Client: My target is the enzyme 2-iminobutanoate/2-iminopropanoate deaminase, and I have a 75-residue helical minibinder aimed at its C-terminal helix and the neighboring loops and strands.

Target: MTPKVKITTSERNERLCASSGSAWEATIGYSRAIRVKDAIFVTGTVGVEADGHYSPTLEGQTRRAFEIIFAALEALDGKAADVVRTRIFVTDIKKWKEVGAVHGELFGEIRPALTMVQVSGLIDADAQIEIEVDALIHDDLVNRMA

Starting binder: MDEITRELEGLDRDDLVRILRRAIGRLRDDPSWPKGRELAKEAFRAVAAFKADPGAPPAEVIAVFMRFNDAYKAQ

This is the structural model for those sequences.
Amino acid sequence: MTPKVKITTSERNERLCASSGSAWEATIGYSRAIRVKDAIFVTGTVGVEADGHYSPTLEGQTRRAFEIIFAALEALDGKAADVVRTRIFVTDIKKWKEVGAVHGELFGEIRPALTMVQVSGLIDADAQIEIEVDALIHDDLVNRMA
Amino acid sequence: MDEITRELEGLDRDDLVRILRRAIGRLRDDPSWPKGRELAKEAFRAVAAFKADPGAPPAEVIAVFMRFNDAYKAQ
């Protein structure tokens, strides 16, 4: 059973900001996610578990990264269906099908624009994947109001 | 209008909260409606109260939202 992702929100410079509690947010000046009007930008997210360790599998890290991303989206009143762009950075592109299978499971109906590329490294040596997400809140019911 | 009310009443609680917050925020942020920021505070508080009380029926928070929406339309 994976512990619930804790996301808090605040307002900074008239923008809604999400935080996952990392000390690095204040140190290097970033948010877990920000929302400006209808746009949500989720920072590059690795699949770190609540205890600070990583799943030994790429699939596990991929699922965890999206779990954190979706929690950040929900905290800012978005949802997976609002996602328009996923950018995926992996350390071993030969394993792209494993990541693609998870992405297809989560976004098969949503079909955001996708980039997946290999990088020479991620900040944490145990991280095999990092994912950033852009969302644009849109909802037919909201658009038909006032 | 009655159609929108019926659709809101049909949402599960989590979707209703999310949709109302999105609708309130959009109208609050319209620069043509300077009173919107103050009026939105009461509407957001009603949504927060609804979210905090699992037993609360949706009709009251929807009515608060519809009054907010009508105030926007009347400007």

Consultant: All structures and outcomes here are computed, with no measured affinities behind them. Replaced residues are always the binder's, and the partners they touch are the target's. We compare each variant with the incumbent, the best design so far.

Client: Arg26, in helix 2, rests on Val142 and hydrogen-bonds to the Met145 backbone. Would ordering Arg26Val be expected to give me a better binder?

Consultant: No, a roughly equivalent one is predicted. Valine lies against Asp38 instead, and the binder's Arg22 gains hydrogen bonds to Arg35 and Asp77, perhaps offsetting the loss. The starting design stays.

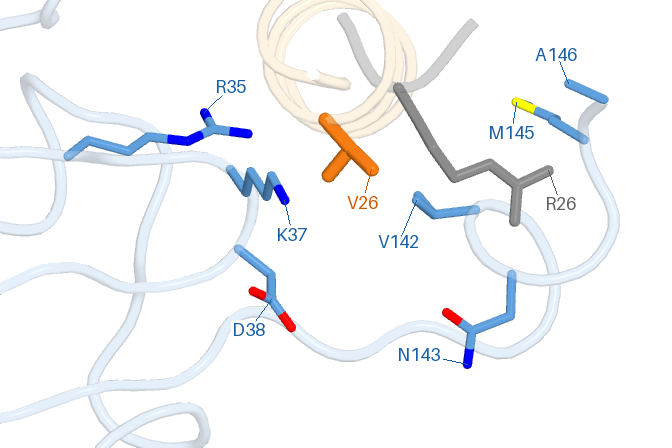
Arg26Val near target Asp38, Val142 and Met145, with the old side chain gray, the new orange and target residues blue. In every panel, a dashed line is a polar contact in that particular model; only those that persist from model to model count as bonds in the text.

Client: Arg22, also in helix 2, touches Ile137 and forms a salt bridge with Asp139. Is Arg22Lys predicted to bind more tightly?

Consultant: No; predicted binding is weaker, with no reliable placement on the target. Charge is conserved, so arginine's reach and broad hydrogen-bonding head probably matter.

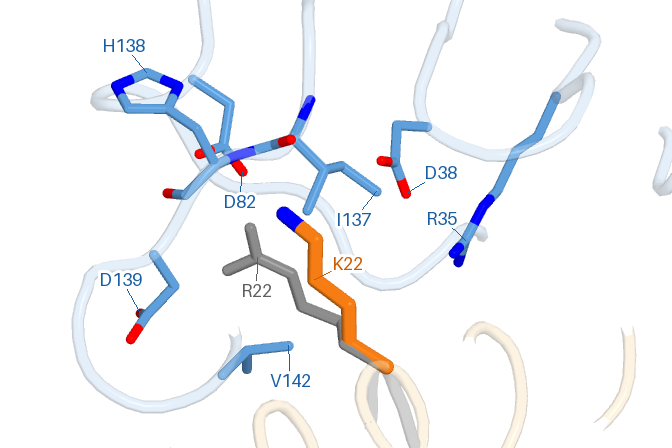
Arg22Lys near target Asp82, Ile137 and Asp139.

Client: What is your verdict on Ile4Leu/Arg18Asp/Ala23Met? Ile4 covers Leu141 and Met145, Arg18 meets Asp77 and Lys79, and Ala23 grazes Val142 and Met145.

Consultant: Very unfavorable; predicted binding drops steeply, and the docking is uncertain. Aspartate might repel Asp77, or methionine might crowd the terminal helix, but the effects cannot be separated.

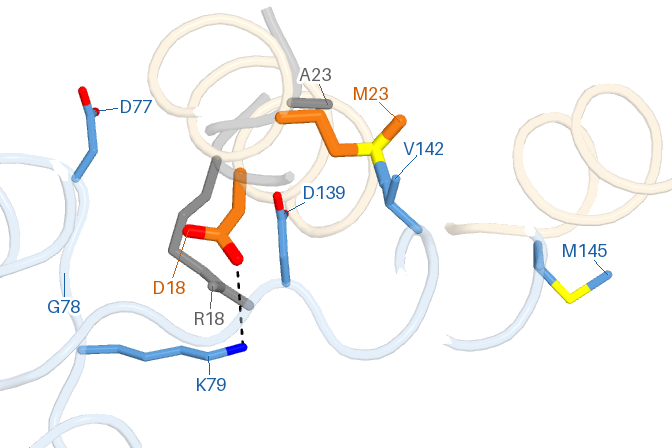
Arg18Asp and Ala23Met near target Asp77, Lys79, Val142 and Met145.

Client: Arg18, in helix 2, lies against Asp77 but also near the like-charged Lys79. Is Arg18His expected to improve my binder?

Consultant: Yes, a better binder is predicted, and it becomes the incumbent. Histidine keeps the Asp77 contact and, being mostly neutral, probably eases repulsion from Lys79. The binder's Arg22 also picks up hydrogen bonds to Arg35 and Asp77.

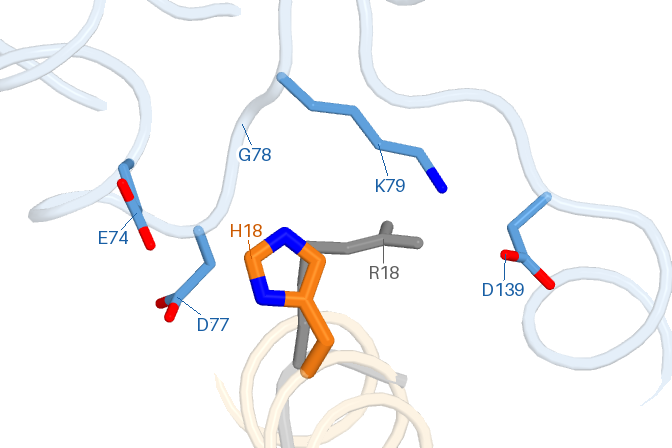
Arg18His near target Asp77 and Lys79.

Client: Is Ile19Leu/Arg28Glu/Asn69Leu predicted to bind more tightly? Ile19 touches Leu141 and Val142. Arg28 pairs with Glu11, hydrogen-bonds to the Glu14 backbone and leans on Leu16. Asn69 hydrogen-bonds to the Ala146 backbone.

Consultant: No; modelled binding is far weaker, without a trustworthy complex. Placing an acid beside Glu11 is a plausible cause, though either leucine could contribute.

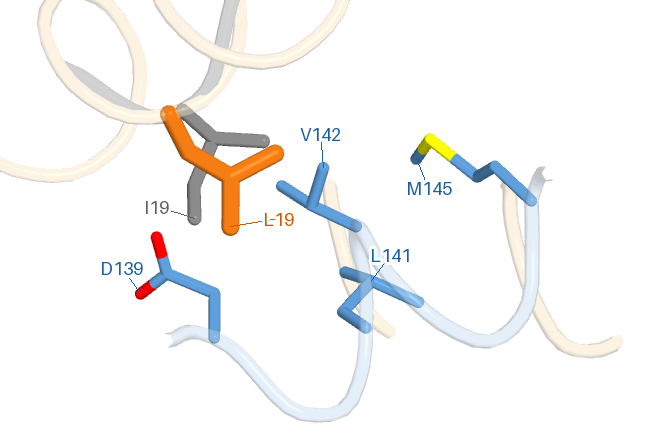
Ile19Leu near target Leu141 and Val142.

Client: How do you judge Arg37Gln/Phe65Leu/Lys73Leu? Arg37, in helix 3, pairs with Glu14, while in helix 4 Phe65 contacts Met145 and Lys73 contacts Ala146.

Consultant: Strongly unfavorable in the prediction, which finds no convincing arrangement. Losing a salt bridge and an aromatic ring together may be too much.

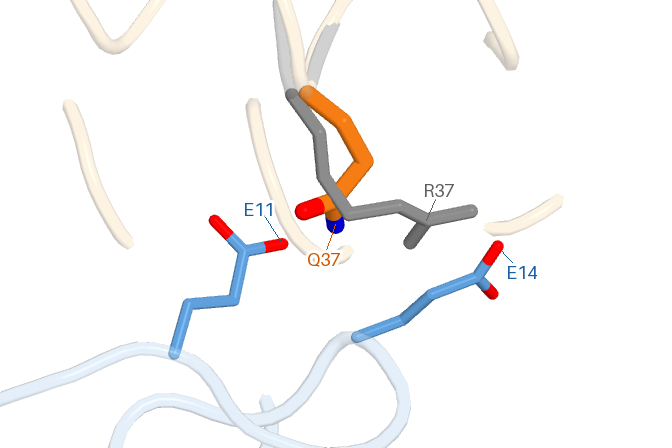
Arg37Gln near target Glu11 and Glu14.

Client: Should I order Leu8Ile/His18Arg/Arg22Lys? Leu8 touches Met145 and His18 touches Asp77. Arg22 now engages Arg35, Asp77 and Ile137 and pairs with Asp82.

Consultant: No, a far worse binder is expected, with no dependable docking. It undoes the histidine gain and repeats the unfavorable lysine, so it says little about Ile8.

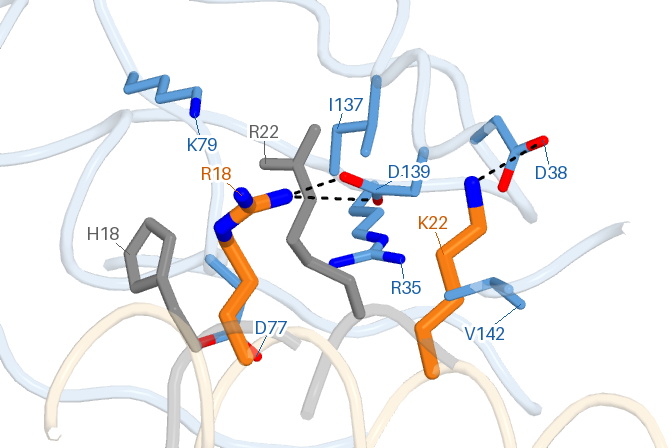
Arg22Lys and His18Arg near target Asp77, Lys79 and Asp139.

Client: Glu3, in helix 1, pairs with Arg144, and Gly25, in helix 2, skims Leu16, Arg35 and Lys37. Is computed binding tighter for Glu3Asn/Gly25Asp?

Consultant: No; computed binding is much weaker and the placement unresolved. Asparagine gives up a charge pair, while aspartate may not fit where glycine allows close approach.

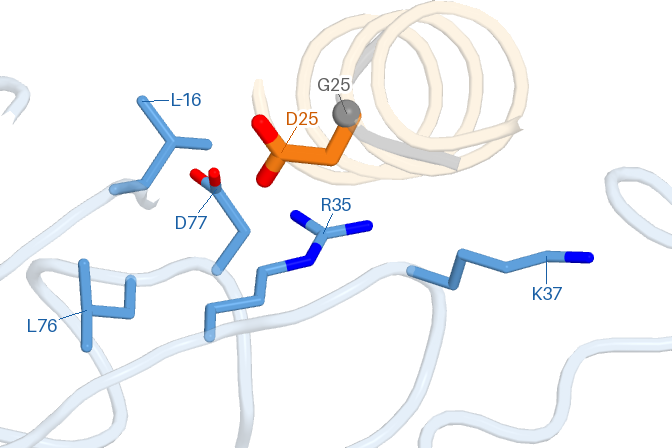
Gly25Asp near target Leu16, Arg35 and Lys37.

Client: What about Arg28Leu/Asn69Tyr? Arg28 holds Glu11, Glu14 and Leu16, and Asn69, in helix 4, bonds to Ala146.

Consultant: Unfavorable; predicted binding falls sharply, leaving no credible complex. Both replacements remove polar interactions, so neither can be singled out.

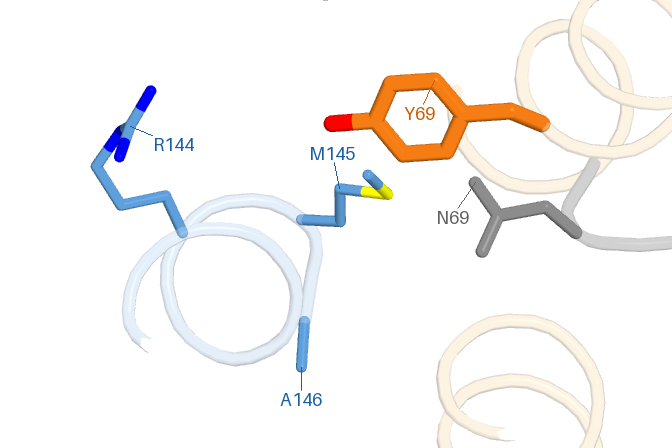
Asn69Tyr near target Met145 and Ala146.

Client: Would Glu7Asp/Asn69Tyr serve me better? Glu7, in helix 1, touches Leu141 and pairs with Arg144, and Asn69 meets Ala146.

Consultant: No, it is predicted to be worse, again with uncertain docking. The shorter acid might reach less well, or tyrosine might be hard to accommodate.

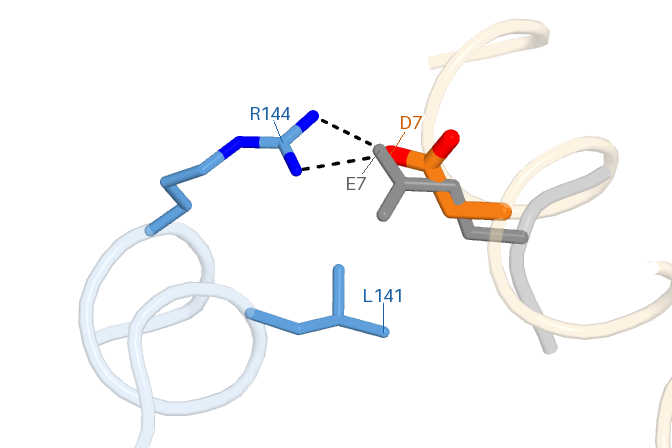
Glu7Asp near target Leu141 and Arg144.

Client: Is Glu3Ala/Arg37Tyr/Phe44Trp expected to tighten binding? Glu3 pairs with Arg144, Arg37 pairs with Glu14, and Phe44 brushes Leu16.

Consultant: No; predicted binding is far weaker, and no clear binding mode emerges. Removing charge pairs at both ends of the site probably hurts, as might tryptophan's bulk.

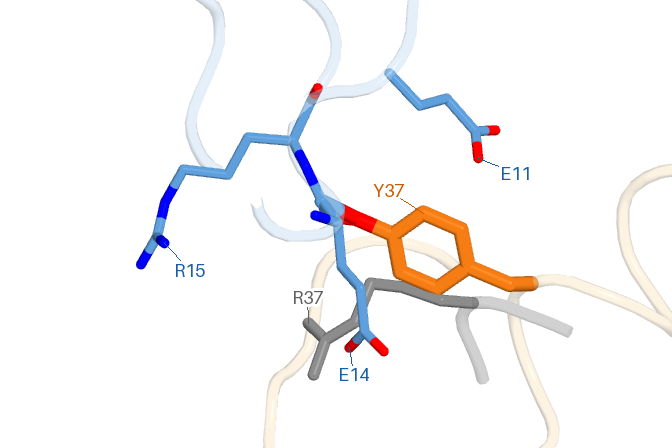
Arg37Tyr near target Glu11, Glu14 and Arg15.

Client: And your verdict on Arg28Glu alone, at the helix 2 position contacting Glu11, Glu14 and Leu16?

Consultant: Very unfavorable; modelled binding plunges, with no reliable placement. Reversing this charge is enough by itself, most likely because attraction to the target's glutamates becomes repulsion.

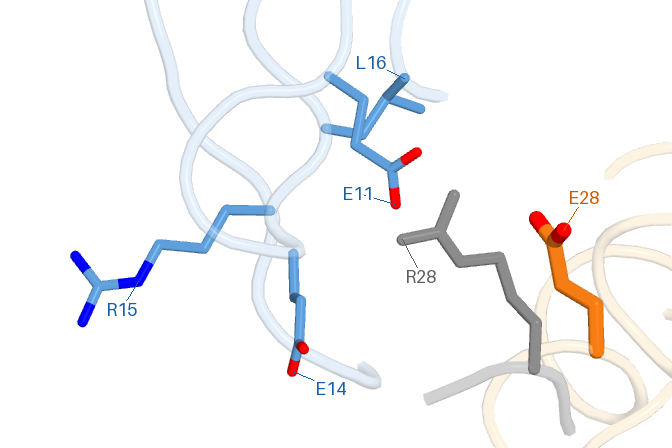
Arg28Glu near target Glu11, Glu14 and Leu16.

Client: Is Ile19Val/Leu27Gln/Arg28Asp worth ordering? All lie in helix 2: Ile19 on Leu141 and Val142, Leu27 on Ala146, and Arg28 at Glu11, Glu14 and Leu16.

Consultant: No, a worse binder is predicted. Valine keeps only Leu141, glutamine adds a hydrogen bond to the Ala146 backbone, and aspartate finds no lasting partner. Losing Arg28 is again the likeliest cause.

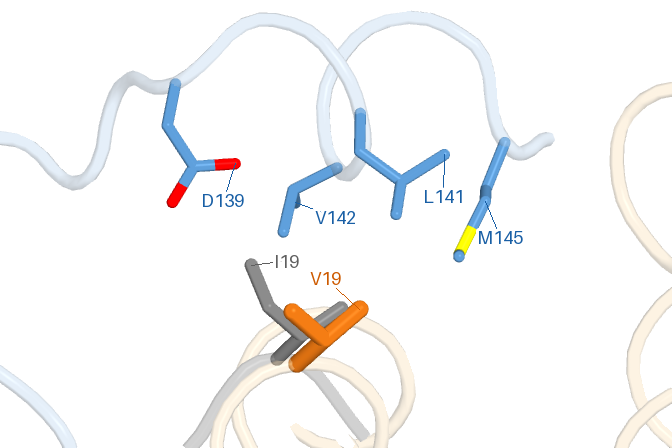
Ile19Val near target Leu141 and Val142.

Client: Phe65, in helix 4, sits against Met145. Is Phe65Leu predicted to bind more tightly?

Consultant: No; predicted binding is weaker. Leucine still reaches Met145, but the binder's Ile19 loses Leu141 and its Arg26 loses a hydrogen bond to Val142. An aromatic face probably suits methionine better.

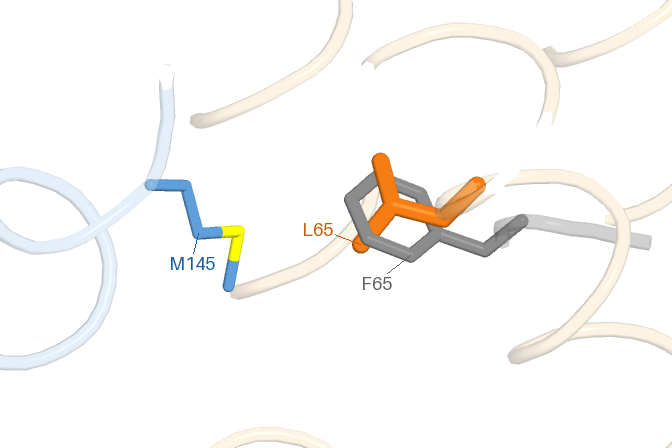
Phe65Leu near target Met145.

Client: Leu8, in helix 1, also contacts Met145. How does Leu8His fare?

Consultant: Very unfavorably; computed binding drops far, and the docking is unresolved. A polar ring probably sits badly in this hydrophobic cluster.

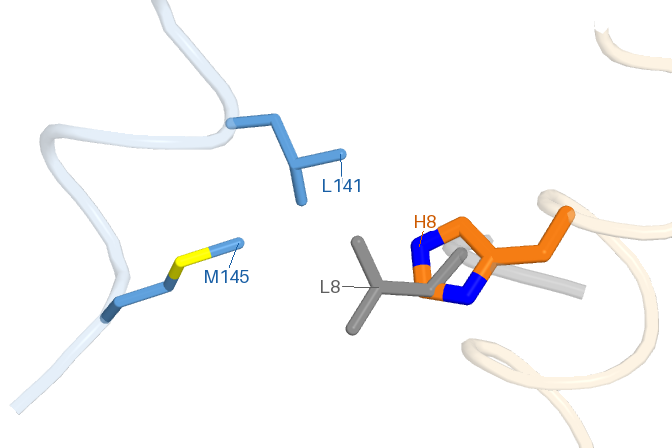
Leu8His near target Leu141 and Met145.

Client: Would Glu7Asp alone, where Glu7 meets Leu141 and Arg144, be predicted to give a better binder?

Consultant: No, about an equivalent one is expected, so Glu7 stays. Aspartate keeps both the packing and the salt bridge. That points to tyrosine, or the pairing, as the trouble in Glu7Asp/Asn69Tyr.

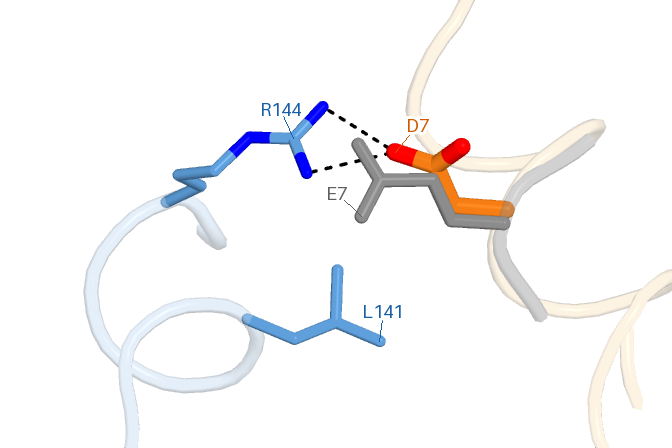
Glu7Asp near target Leu141 and Arg144.

Client: The binder's Arg37 forms a salt bridge with Glu14. Is modelled binding tighter for Arg37Lys?

Consultant: No; modelled binding is weaker. Lysine touches Glu14 but loses the salt bridge, suggesting that arginine's geometry matters beyond its charge.

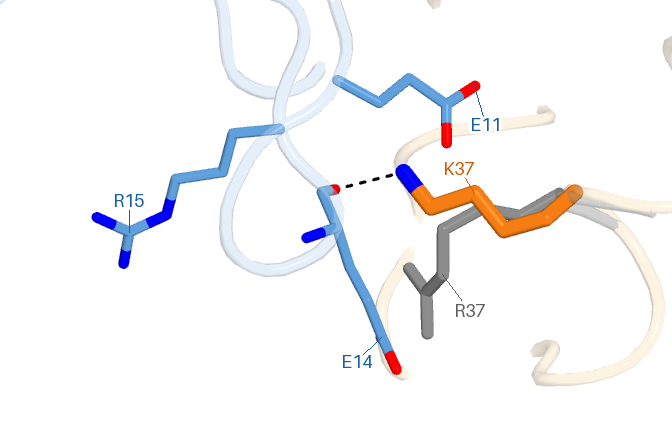
Arg37Lys near target Glu11 and Glu14.

Client: What verdict would you give Arg26Val/Asn69Tyr? In the incumbent, Arg26 pairs with Asp38 and hydrogen-bonds to Val142 and Asn143, while Asn69 bonds to Ala146.

Consultant: Favorable; predicted binding goes up, making this the incumbent. Valine nestles against the target's Lys37, Asp38 and Val142, and tyrosine lies on Met145. Valine was neutral in the starting design and tyrosine appeared only in poorer variants, so they may cooperate, perhaps with the smaller residue letting the ring settle.

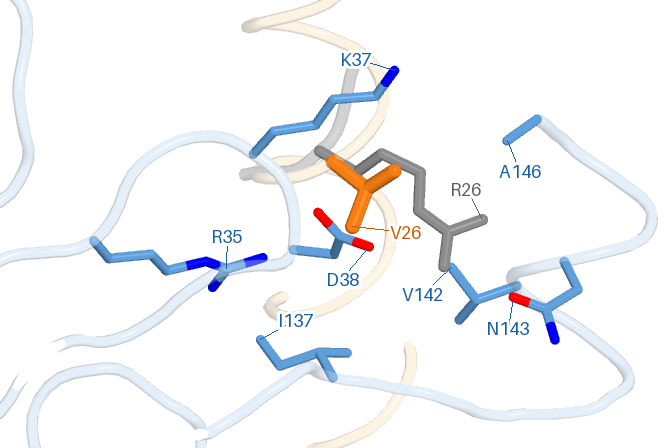
Arg26Val near target Lys37, Asp38 and Val142.

Client: Would ordering Leu8Ile/Glu9Met/His18Gln improve on that? Leu8 now touches Leu141, Glu9 has no persistent partner, and His18 only grazes Asp77, Gly78 and Lys79.

Consultant: Yes, a better binder is predicted, and all three replacements carry forward. Isoleucine contacts Met145, methionine stays off the target, and glutamine just brushes Lys79. The binder's Arg28 also recovers a hydrogen bond to Glu14 that the incumbent lacks. Better packing on Met145 may help, but no replacement is isolated.

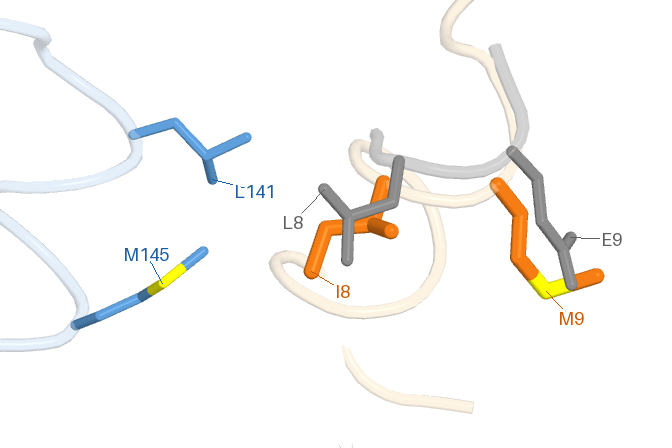
Leu8Ile and Glu9Met near target Leu141 and Met145.

Client: Which design comes out best overall?

Consultant: That one, Leu8Ile/Glu9Met/Arg18Gln/Arg26Val/Asn69Tyr relative to the start. It is predicted to bind far better than the starting design, with a confidently modelled interface.

Final binder: MDEITREIMGLDRDDLVQILRRAIGVLRDDPSWPKGRELAKEAFRAVAAFKADPGAPPAEVIAVFMRFYDAYKAQ

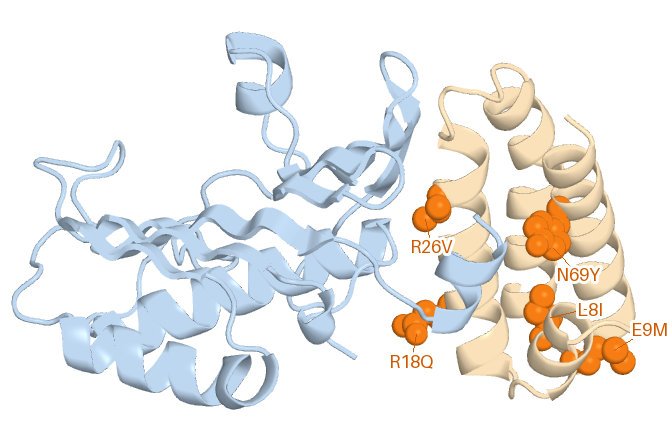
The final complex, target pale blue and binder pale orange, with side chains that differ from the start as orange spheres.

Client: So what does this target want?

Consultant: The predictions favor a hydrophobic cradle around the target's Leu141, Val142, Met145 and Ala146. The binder supplies it through Ile4, Ile8, Ile19, Ala23 and Leu27, plus aromatic Phe65, Tyr69 and Tyr72, with Tyr69 favored alongside a small Val26.

Around that core, they favor binder arginines facing target acids: Arg22 at Asp82 and Asp139, Arg28 at Glu11, and Arg37 at Glu14. Either acid at binder position 7 can pair with Arg144, and a neutral residue at 18 suits the neighborhood of Lys79.

They argue against lysine at binder positions 22 or 37, an acid at 28, histidine at 8 and shrinking Phe65 to leucine. Keeping the binder's Glu3 and Gly25 also looks prudent, though that evidence comes only from combined replacements.